# Designing a nanobody against an archaeal DUF2769 protein

The target is a DUF2769 domain-containing protein from Archaea, and the sequence used here may represent one domain of it.

Target sequence: MEKFLQIAKSMEGMSKEELAKSLEGKKSMCICGNCPSYDECTKNKEELLFCAIGKSECMITMKGCVCPSCPVTSDMGLTHSYFCTRGSEKQQRGM

The binder is a 126-residue nanobody, numbered sequentially along its chain rather than by an antibody scheme.

Starting sequence: QVQLQESGGGLVQAGGSLRLSCAASGSTDNIIGTGWYRQAPGKEREFVAGIASNGGAIYADSVKGRFTISRDNAKNTVYLQMNSLKPEDTAVYYCAVWNYEDGEPYFGEGATPDYWGQGTQVTVSS

Backbone model:
Amino acid sequence: MEKFLQIAKSMEGMSKEELAKSLEGKKSMCICGNCPSYDECTKNKEELLFCAIGKSECMITMKGCVCPSCPVTSDMGLTHSYFCTRGSEKQQRGM
Amino acid sequence: QVQLQESGGGLVQAGGSLRLSCAASGSTDNIIGTGWYRQAPGKEREFVAGIASNGGAIYADSVKGRFTISRDNAKNTVYLQMNSLKPEDTAVYYCAVWNYEDGEPYFGEGATPDYWGQGTQVTVSS
């Protein structure tokens, strides 16, 4: 089974508390804050981890994507990008 | 087109410091990030540091805490301050630019830069 699918299946089995703790750990690896597209709106809302949580609530003007350089990409087996405007890995896969 | 001019390389003793500069000219309005790579003899070129046009910086693990990347927008120049230099840092250092292009531009170690400088030699003696 592909790495992302294994992780997604594991997360479906987590309680709300377990999931929140897991996501908080992944936020510590997240480099979205260093992305050229990270703007004042996303900074003020402290949005991170779009790849797992979903697209930004902000109206982002894309100026590039840092996600291929992010540790979360390899940690979760992500194959998509531009998550902040297109949605999470799960959403982009139609899951 | 973007032209890159590196400067600041040289010979330095272990434990010393150097500051590299990369001045960009040409069509610089579309730069989304600037960074540094290095290549030691017999090794592959490797990422060192990058700074996004909005100031976000990323570093290779081997240089974190010793190197600092910064930018001066008025001069279209990016700097790499290299402190606590080790013989292992000996390499040709290349400035590189990620530019906005058609499609989906990417920034950082996981993306291929669009433009390269000629390189500047850094030699750290023991």
């Amino acid at each position: 089974m592909e790495k992302f699918l294994q992780i997604a299946k594991s997360m479906e089995g987590m309680s709300k508390e377990e999931l929140a703790k897991s996501l908080e750990g992944k936020k510590s690896m997240c480099i979205c804050g260093n992305c050229p597209s990270y703007d004042e709106c996303t900074k003020n809302k402290e949005e991170l981890l779009f790849c797992a949580i979903g697209k930004s609530e902000c109206m982002i003007t894309m100026k590039g994507c840092v996600c291929p350089s992010c540790p979360v990409t390899s940690d979760m087996g992500l194959t998509h990008s531009y998550f902040c405007t297109r949605g999470s890995e799960k959403q982009q896969r139609g899951m | 087109q973007v032209q890159l001019q590196e400067s600041g390389g040289g010979l330095v003793q272990a434990g010393g410091s150097l500051r590299l500069s990369c001045a960009a000219s040409g069509s610089t309005d579309n730069i989304i990030g600037t960074g540094w790579y290095r290549q030691a003899p017999g090794k592959e070129r490797e990422f060192v540091a990058g700074i996004a046009s909005n100031g976000g910086a990323i570093y290779a693990d081997s240089v974190k805490g010793r190197f600092t990347i910064s930018r001066d927008n008025a001069k279209n120049t990016v700097y790499l301050q290299m402190n606590s230099l080790k013989p292992e840092d000996t390499a040709v250092y290349y400035c590189a630019v990620w530019n906005y292009e058609d499609g989906e531009p990417y920034f950082g170690e996981g993306a291929t830069p669009d433009y390269w400088g000629q390189g500047t030699q850094v030699t750290v003696s023991s």

The site on the target combines helical residues (Asn34, Pro68, Ser69) with loops (Cys35 and Pro36, Met62 through Val66, Ser81, Tyr82, Arg86). The nanobody's CDR2 lies against Asn34 and Pro36, while its CDR3 follows the backbone at Cys65 and reaches Ser69, Tyr82 and Arg86. All mutations are in the nanobody, and each mutant is built on and compared with the best design so far. Every structure and outcome here comes from computation, not from experiment.

## CDR2 and the target's Asn34 and Pro36

The first mutant, G56F, replaces a CDR2 glycine that only grazes the target's Asn34. It underperforms badly in silico. No reliable bound structure emerges, so contacts cannot explain the result.

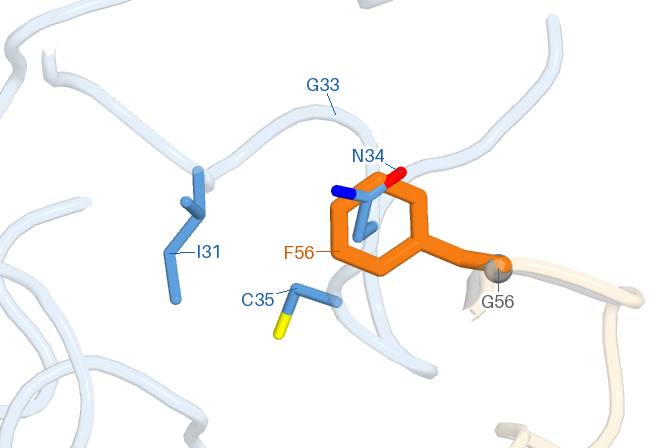
G56F overlaid on the earlier design's pose near target Ile31, Gly33, Asn34 and Cys35, with the old side chain gray, the new one orange and target residues blue. Dashes in these pictures mark polar contacts in a single prediction; only those that persist from model to model count as bonds in the text.

In A52V/I58V/G108D, Ala52 rests on the target's Pro36, Ile58 rests on Asn34, and Gly108 in CDR3 brushes Ser69. The combination is computed to be strongly unfavorable, and its placement on the target is uncertain. Added bulk at 52, lost bulk at 58 or the new charge at 108 could each be responsible.

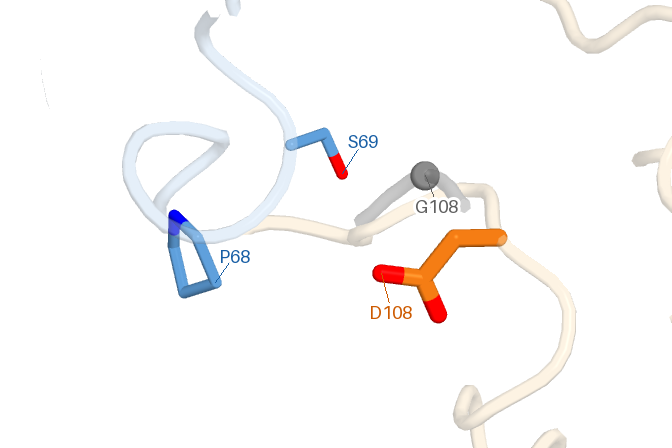
G108D overlaid on the earlier design's pose beside target Pro68 and Ser69.

## The backbone around Cys65 and its surroundings

P105G changes a CDR3 proline that packs against the target's Gly64 and uses its backbone to hydrogen-bond with Tyr82 and the backbone of Cys65. This mutant outperforms the starting design in silico and is carried forward. Gly105 keeps the hydrogen bonds but gives up the packing, and the binder's Glu104 stops packing on Tyr82. Meanwhile, its Tyr100 settles on Met62 and Gly64, and its Ile32 on Pro36. Removing the proline ring probably lets the loop adjust and makes room for Tyr100.

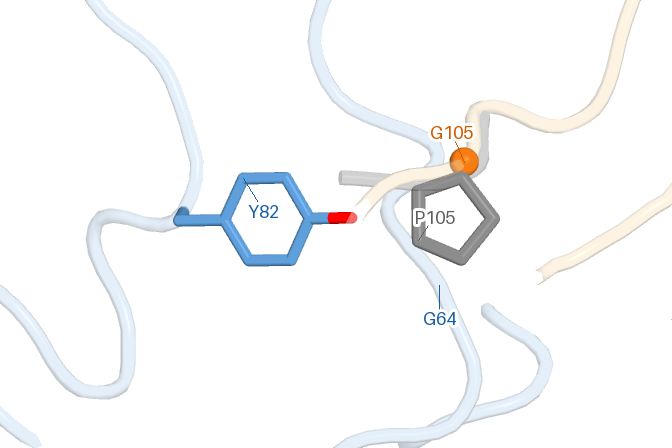
P105G beside target Gly64 and Tyr82.

With Gly105 in place, G56F again replaces the glycine that skims the target's Asn34. The mutation is computed to be unfavorable. Phe56 packs on the target's Ile31 and Asn34, but its neighbors rearrange. The binder's Asn54 trades hydrogen bonds to the backbone of Pro36 and Tyr38 for one to that of Asn34, its Ile32 moves from Pro36 to Gly64, and its Gly103 gains a backbone hydrogen bond to Tyr82. The new packing apparently does not repay the disturbance around Pro36.

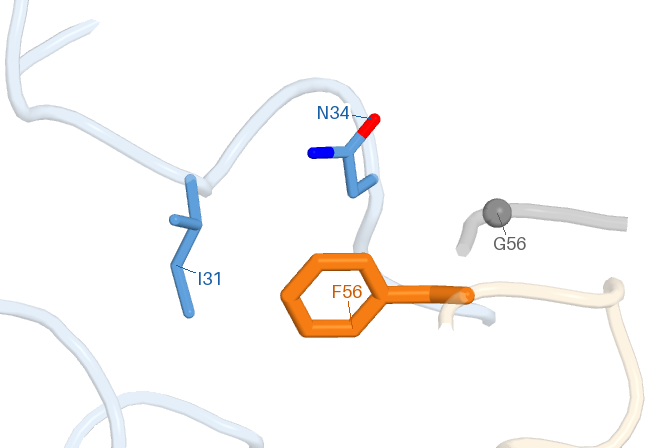
G56F beside target Ile31 and Asn34.

G103P/E104R/G110P alters Gly103, which lightly touches the target's Tyr82, Glu104, which forms a salt bridge with Arg86, and Gly110, whose backbone hydrogen-bonds to Ser69. In silico it underperforms by a wide margin, yielding no dependable pose. Arg104 would face a like charge, and the prolines would restrict the backbone and remove its amide hydrogens, but these effects cannot be separated.

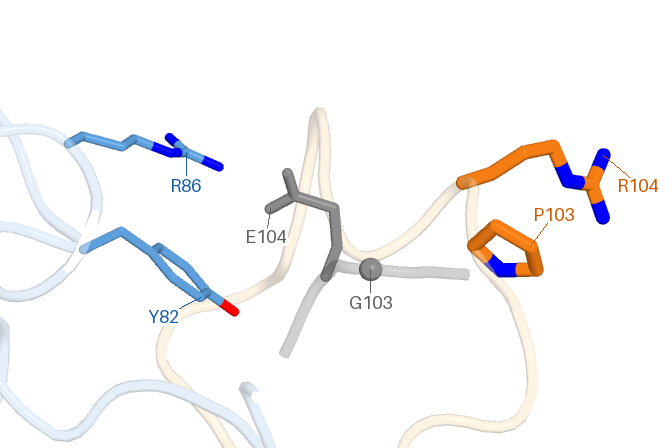
E104R and G103P overlaid on the earlier design's pose near target Tyr82 and Arg86.

G103A/F107R/G108N changes the glycines that brush the target's Tyr82 and Ser69, along with Phe107. That phenylalanine packs on Pro36 and Val66, and its backbone hydrogen-bonds to Cys65 and Ser69. The result is computed to be highly unfavorable, with no convincing complex. A charged arginine probably suits this nonpolar patch poorly, although the loss of either glycine may also matter.

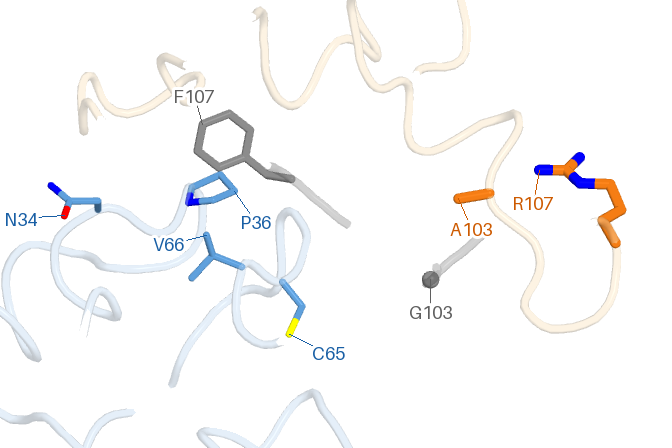
F107R and G103A overlaid on the earlier design's pose, with target Asn34, Pro36, Cys65 and Val66.

## CDR1 between Pro36 and Lys63

The binder's Ile32, in CDR1, packs against the target's Pro36 and Lys63, and I32L swaps it for its isomer. The mutant underperforms sharply in silico. Leu32 keeps those contacts and adds Gly64, while the binder's Tyr100 loses its packing on Met62. Leucine's different branching may crowd Tyr100, though the contacts hardly account for so large an effect.

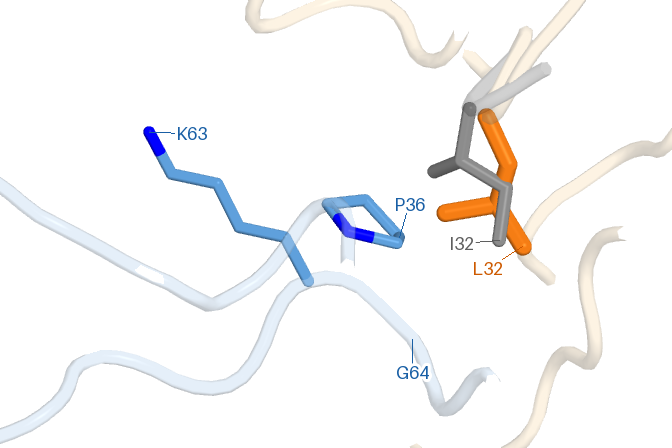
I32L among target Pro36, Lys63 and Gly64.

I32F puts an aromatic ring in place of the same isoleucine between Pro36 and Lys63. It too is computed to be strongly unfavorable, and no trustworthy pose is found. Together with leucine, it suggests that this position depends on shape as well as hydrophobicity.

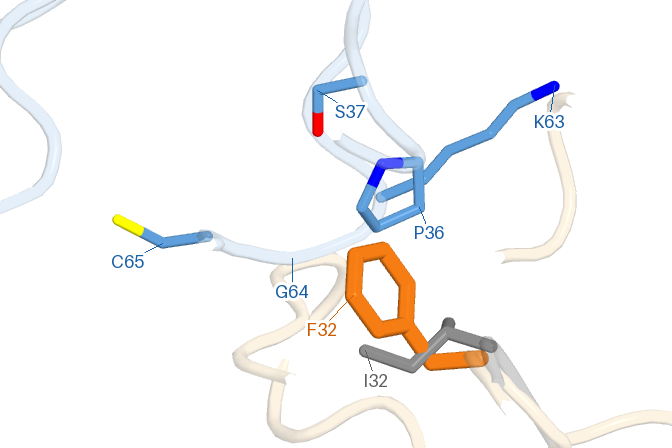
I32F overlaid on the earlier design's pose near target Pro36, Ser37, Lys63, Gly64 and Cys65.

## From Ser81 and Ser69 across to Asn34

Y106H replaces a CDR3 tyrosine that packs on the target's Cys65, Pro68, Ser81 and Tyr82 and hydrogen-bonds to Ser81. The mutant underperforms the best design so far in silico. His106 preserves the hydrogen bond and most of the packing, but no longer packs on Ser81. The smaller, more polar ring probably fills the space less well.

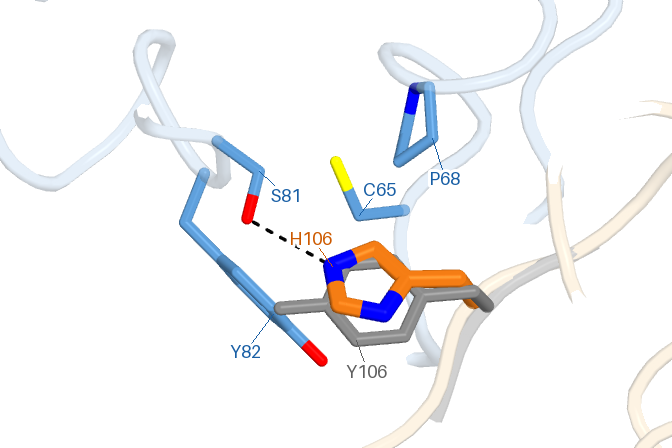
Y106H among target Cys65, Pro68, Ser81 and Tyr82.

E109P changes a CDR3 glutamate whose contact is a backbone hydrogen bond to the target's Ser69. This mutation is computed to be favorable and joins P105G in the best design so far. Pro109 loses the hydrogen bond and packs against Ser69 instead. The glutamate's charge had no evident partner, and proline may help hold the loop in a suitable shape.

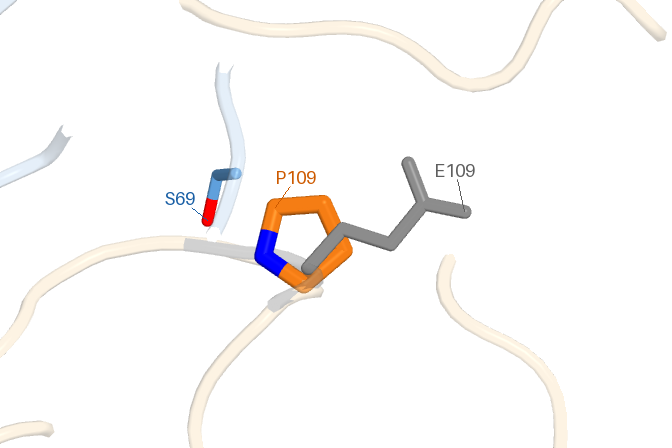
E109P beside target Ser69.

G56F is now made in the P105G/E109P background, where Gly56 still just reaches the target's Asn34. It is computed to be roughly neutral and is not retained. Phe56 again covers the target's Ile31 and Asn34, the binder's Asn54 shifts a hydrogen bond from the backbone of Pro36 to that of Asn34, and Glu104 regains its salt bridge with Arg86. However, the binder's Ile32 leaves Pro36 and Lys63, so gains and losses seem to cancel.

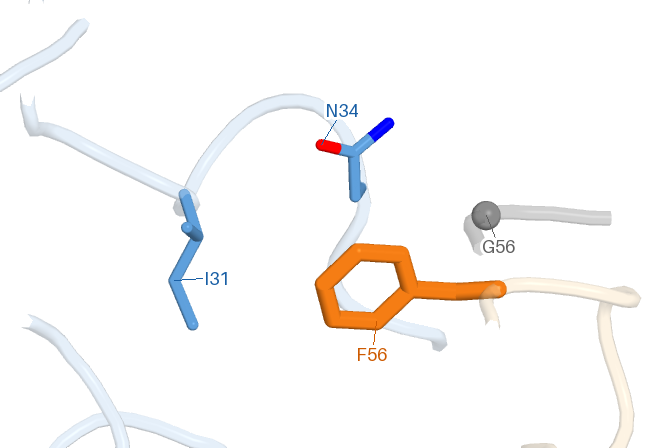
G56F next to target Ile31 and Asn34.

## The aromatic residues of CDR3 and their neighbors

F107S removes the ring that lies on the target's Pro36 and Val66, at a position whose backbone bonds to Cys65 and Ser69. A large unfavorable effect is computed, and the binder cannot be placed reliably. Serine could in principle make the same backbone bonds, so this single mutation points to the nonpolar side chain as the likely requirement.

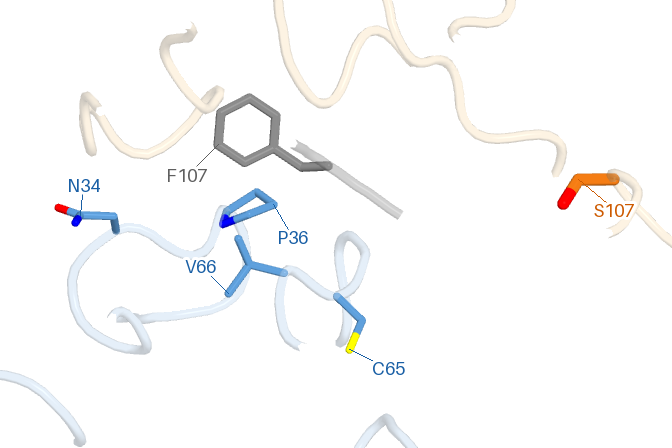
F107S overlaid on the earlier design's pose near target Asn34, Pro36, Cys65 and Val66.

I32V/F107Y/A111P shortens the isoleucine on the target's Pro36 and Lys63, adds a hydroxyl to the ring on Pro36 and Val66, and replaces an alanine that grazes Ser69. This mutant greatly underperforms in silico and gives no credible pose. Positions 32 and 107 have each proved sensitive, but the loss cannot be assigned to any one mutation.

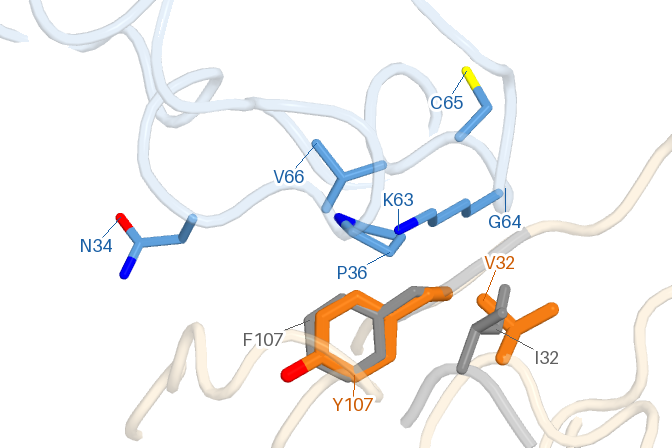
F107Y and I32V with target Asn34, Pro36, Lys63, Gly64, Cys65 and Val66.

Y106D substitutes a short acid for the tyrosine that spans the target's Cys65, Pro68, Ser81 and Tyr82. The change is computed to be very unfavorable. Asp106 still packs on Cys65 and hydrogen-bonds to its backbone and to Tyr82, but it loses Pro68 and Ser81, and the binder's Phe107 comes off Val66. Since histidine costs less, ring packing seems to matter more here than added hydrogen bonds.

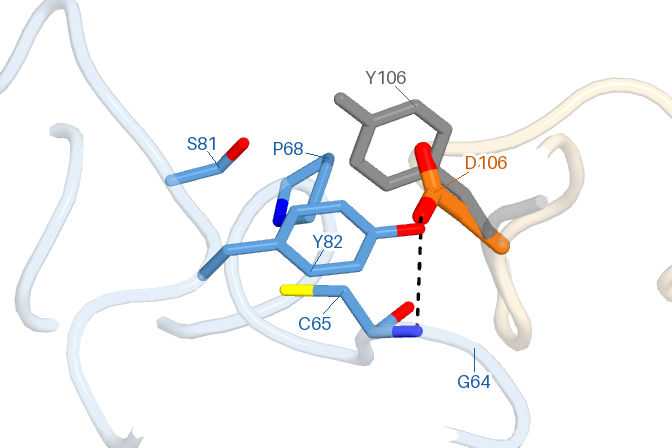
Y106D among target Gly64, Cys65, Pro68, Ser81 and Tyr82.

S53G/Y100P/Y106S replaces Ser53, which lightly touches the target's Pro36, Tyr100, which packs on Met62, Lys63, Gly64 and Tyr82, and Tyr106, which lies between Pro68 and Tyr82. It underperforms severely in silico, with no well-defined complex. Losing both aromatic rings is a plausible cause, though none of the mutations is tested alone.

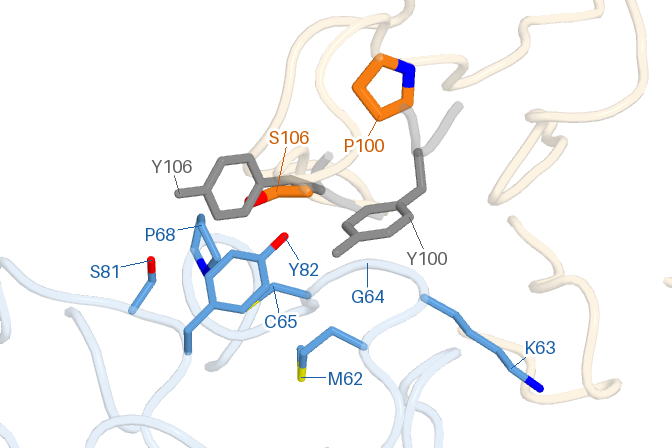
Y106S and Y100P overlaid on the earlier design's pose near target Met62 through Cys65, Pro68, Ser81 and Tyr82.

S53T/G56F/Y100F changes the serine and glycine that brush the target's Pro36 and Asn34, and removes the hydroxyl from the tyrosine on Met62, Lys63, Gly64 and Tyr82. The mutant outperforms the best design so far in silico, and all three mutations are kept. Thr53 makes no lasting contact, Phe56 packs on the target's Ile31 and Asn34, and Phe100 keeps Met62 through Gly64 but leaves Tyr82. The binder's Asn54 gains a hydrogen bond to the Asn34 backbone, while its Ala52 leaves Pro36 and its Ile32 leaves both Pro36 and Lys63. G56F alone was neutral in this background, so the gain probably involves S53T or Y100F, with or without help from Phe56.

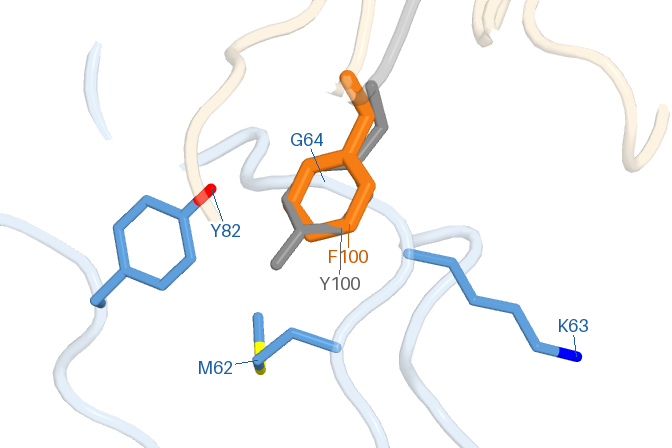
Y100F beside target Met62, Lys63, Gly64 and Tyr82.

## What the target asks of a binder

The best design overall is S53T/G56F/Y100F/P105G/E109P. It far outperforms the starting design in silico, although its predicted interface is only moderately confident.

Final sequence: QVQLQESGGGLVQAGGSLRLSCAASGSTDNIIGTGWYRQAPGKEREFVAGIATNGFAIYADSVKGRFTISRDNAKNTVYLQMNSLKPEDTAVYYCAVWNFEDGEGYFGPGATPDYWGQGTQVTVSS

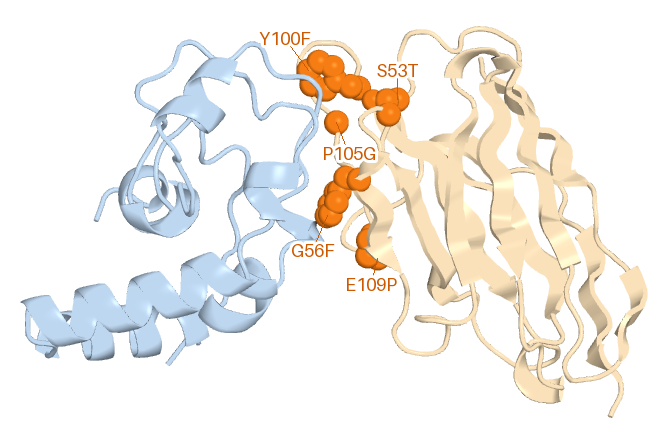
The final complex, with the target pale blue, the binder pale orange and the side chains that differ from the start shown as orange spheres.

The predictions favor an interface carried by CDR3. Its backbone hydrogen-bonds to the target's Cys65 and Ser69, with tyrosine at 106 against Pro68, Ser81 and Tyr82, and phenylalanine at 107 against Val66. Glycine is preferred to proline at 105, and proline to glutamate at 109. The best model also has an aromatic ring at 100 over Met62 through Gly64 and an acid at 104 facing Arg86, though neither position is tested alone. In CDR2, Asn54 links the target's Asn34 and Pro36, and phenylalanine at 56 can cover Ile31 and Asn34, but its value depends on the rest of the binder.

The predictions argue against small or charged replacements for the rings at 106 and 107. They also disfavor leucine or phenylalanine in place of the binder's Ile32, even though that isoleucine no longer packs on the target in the final model.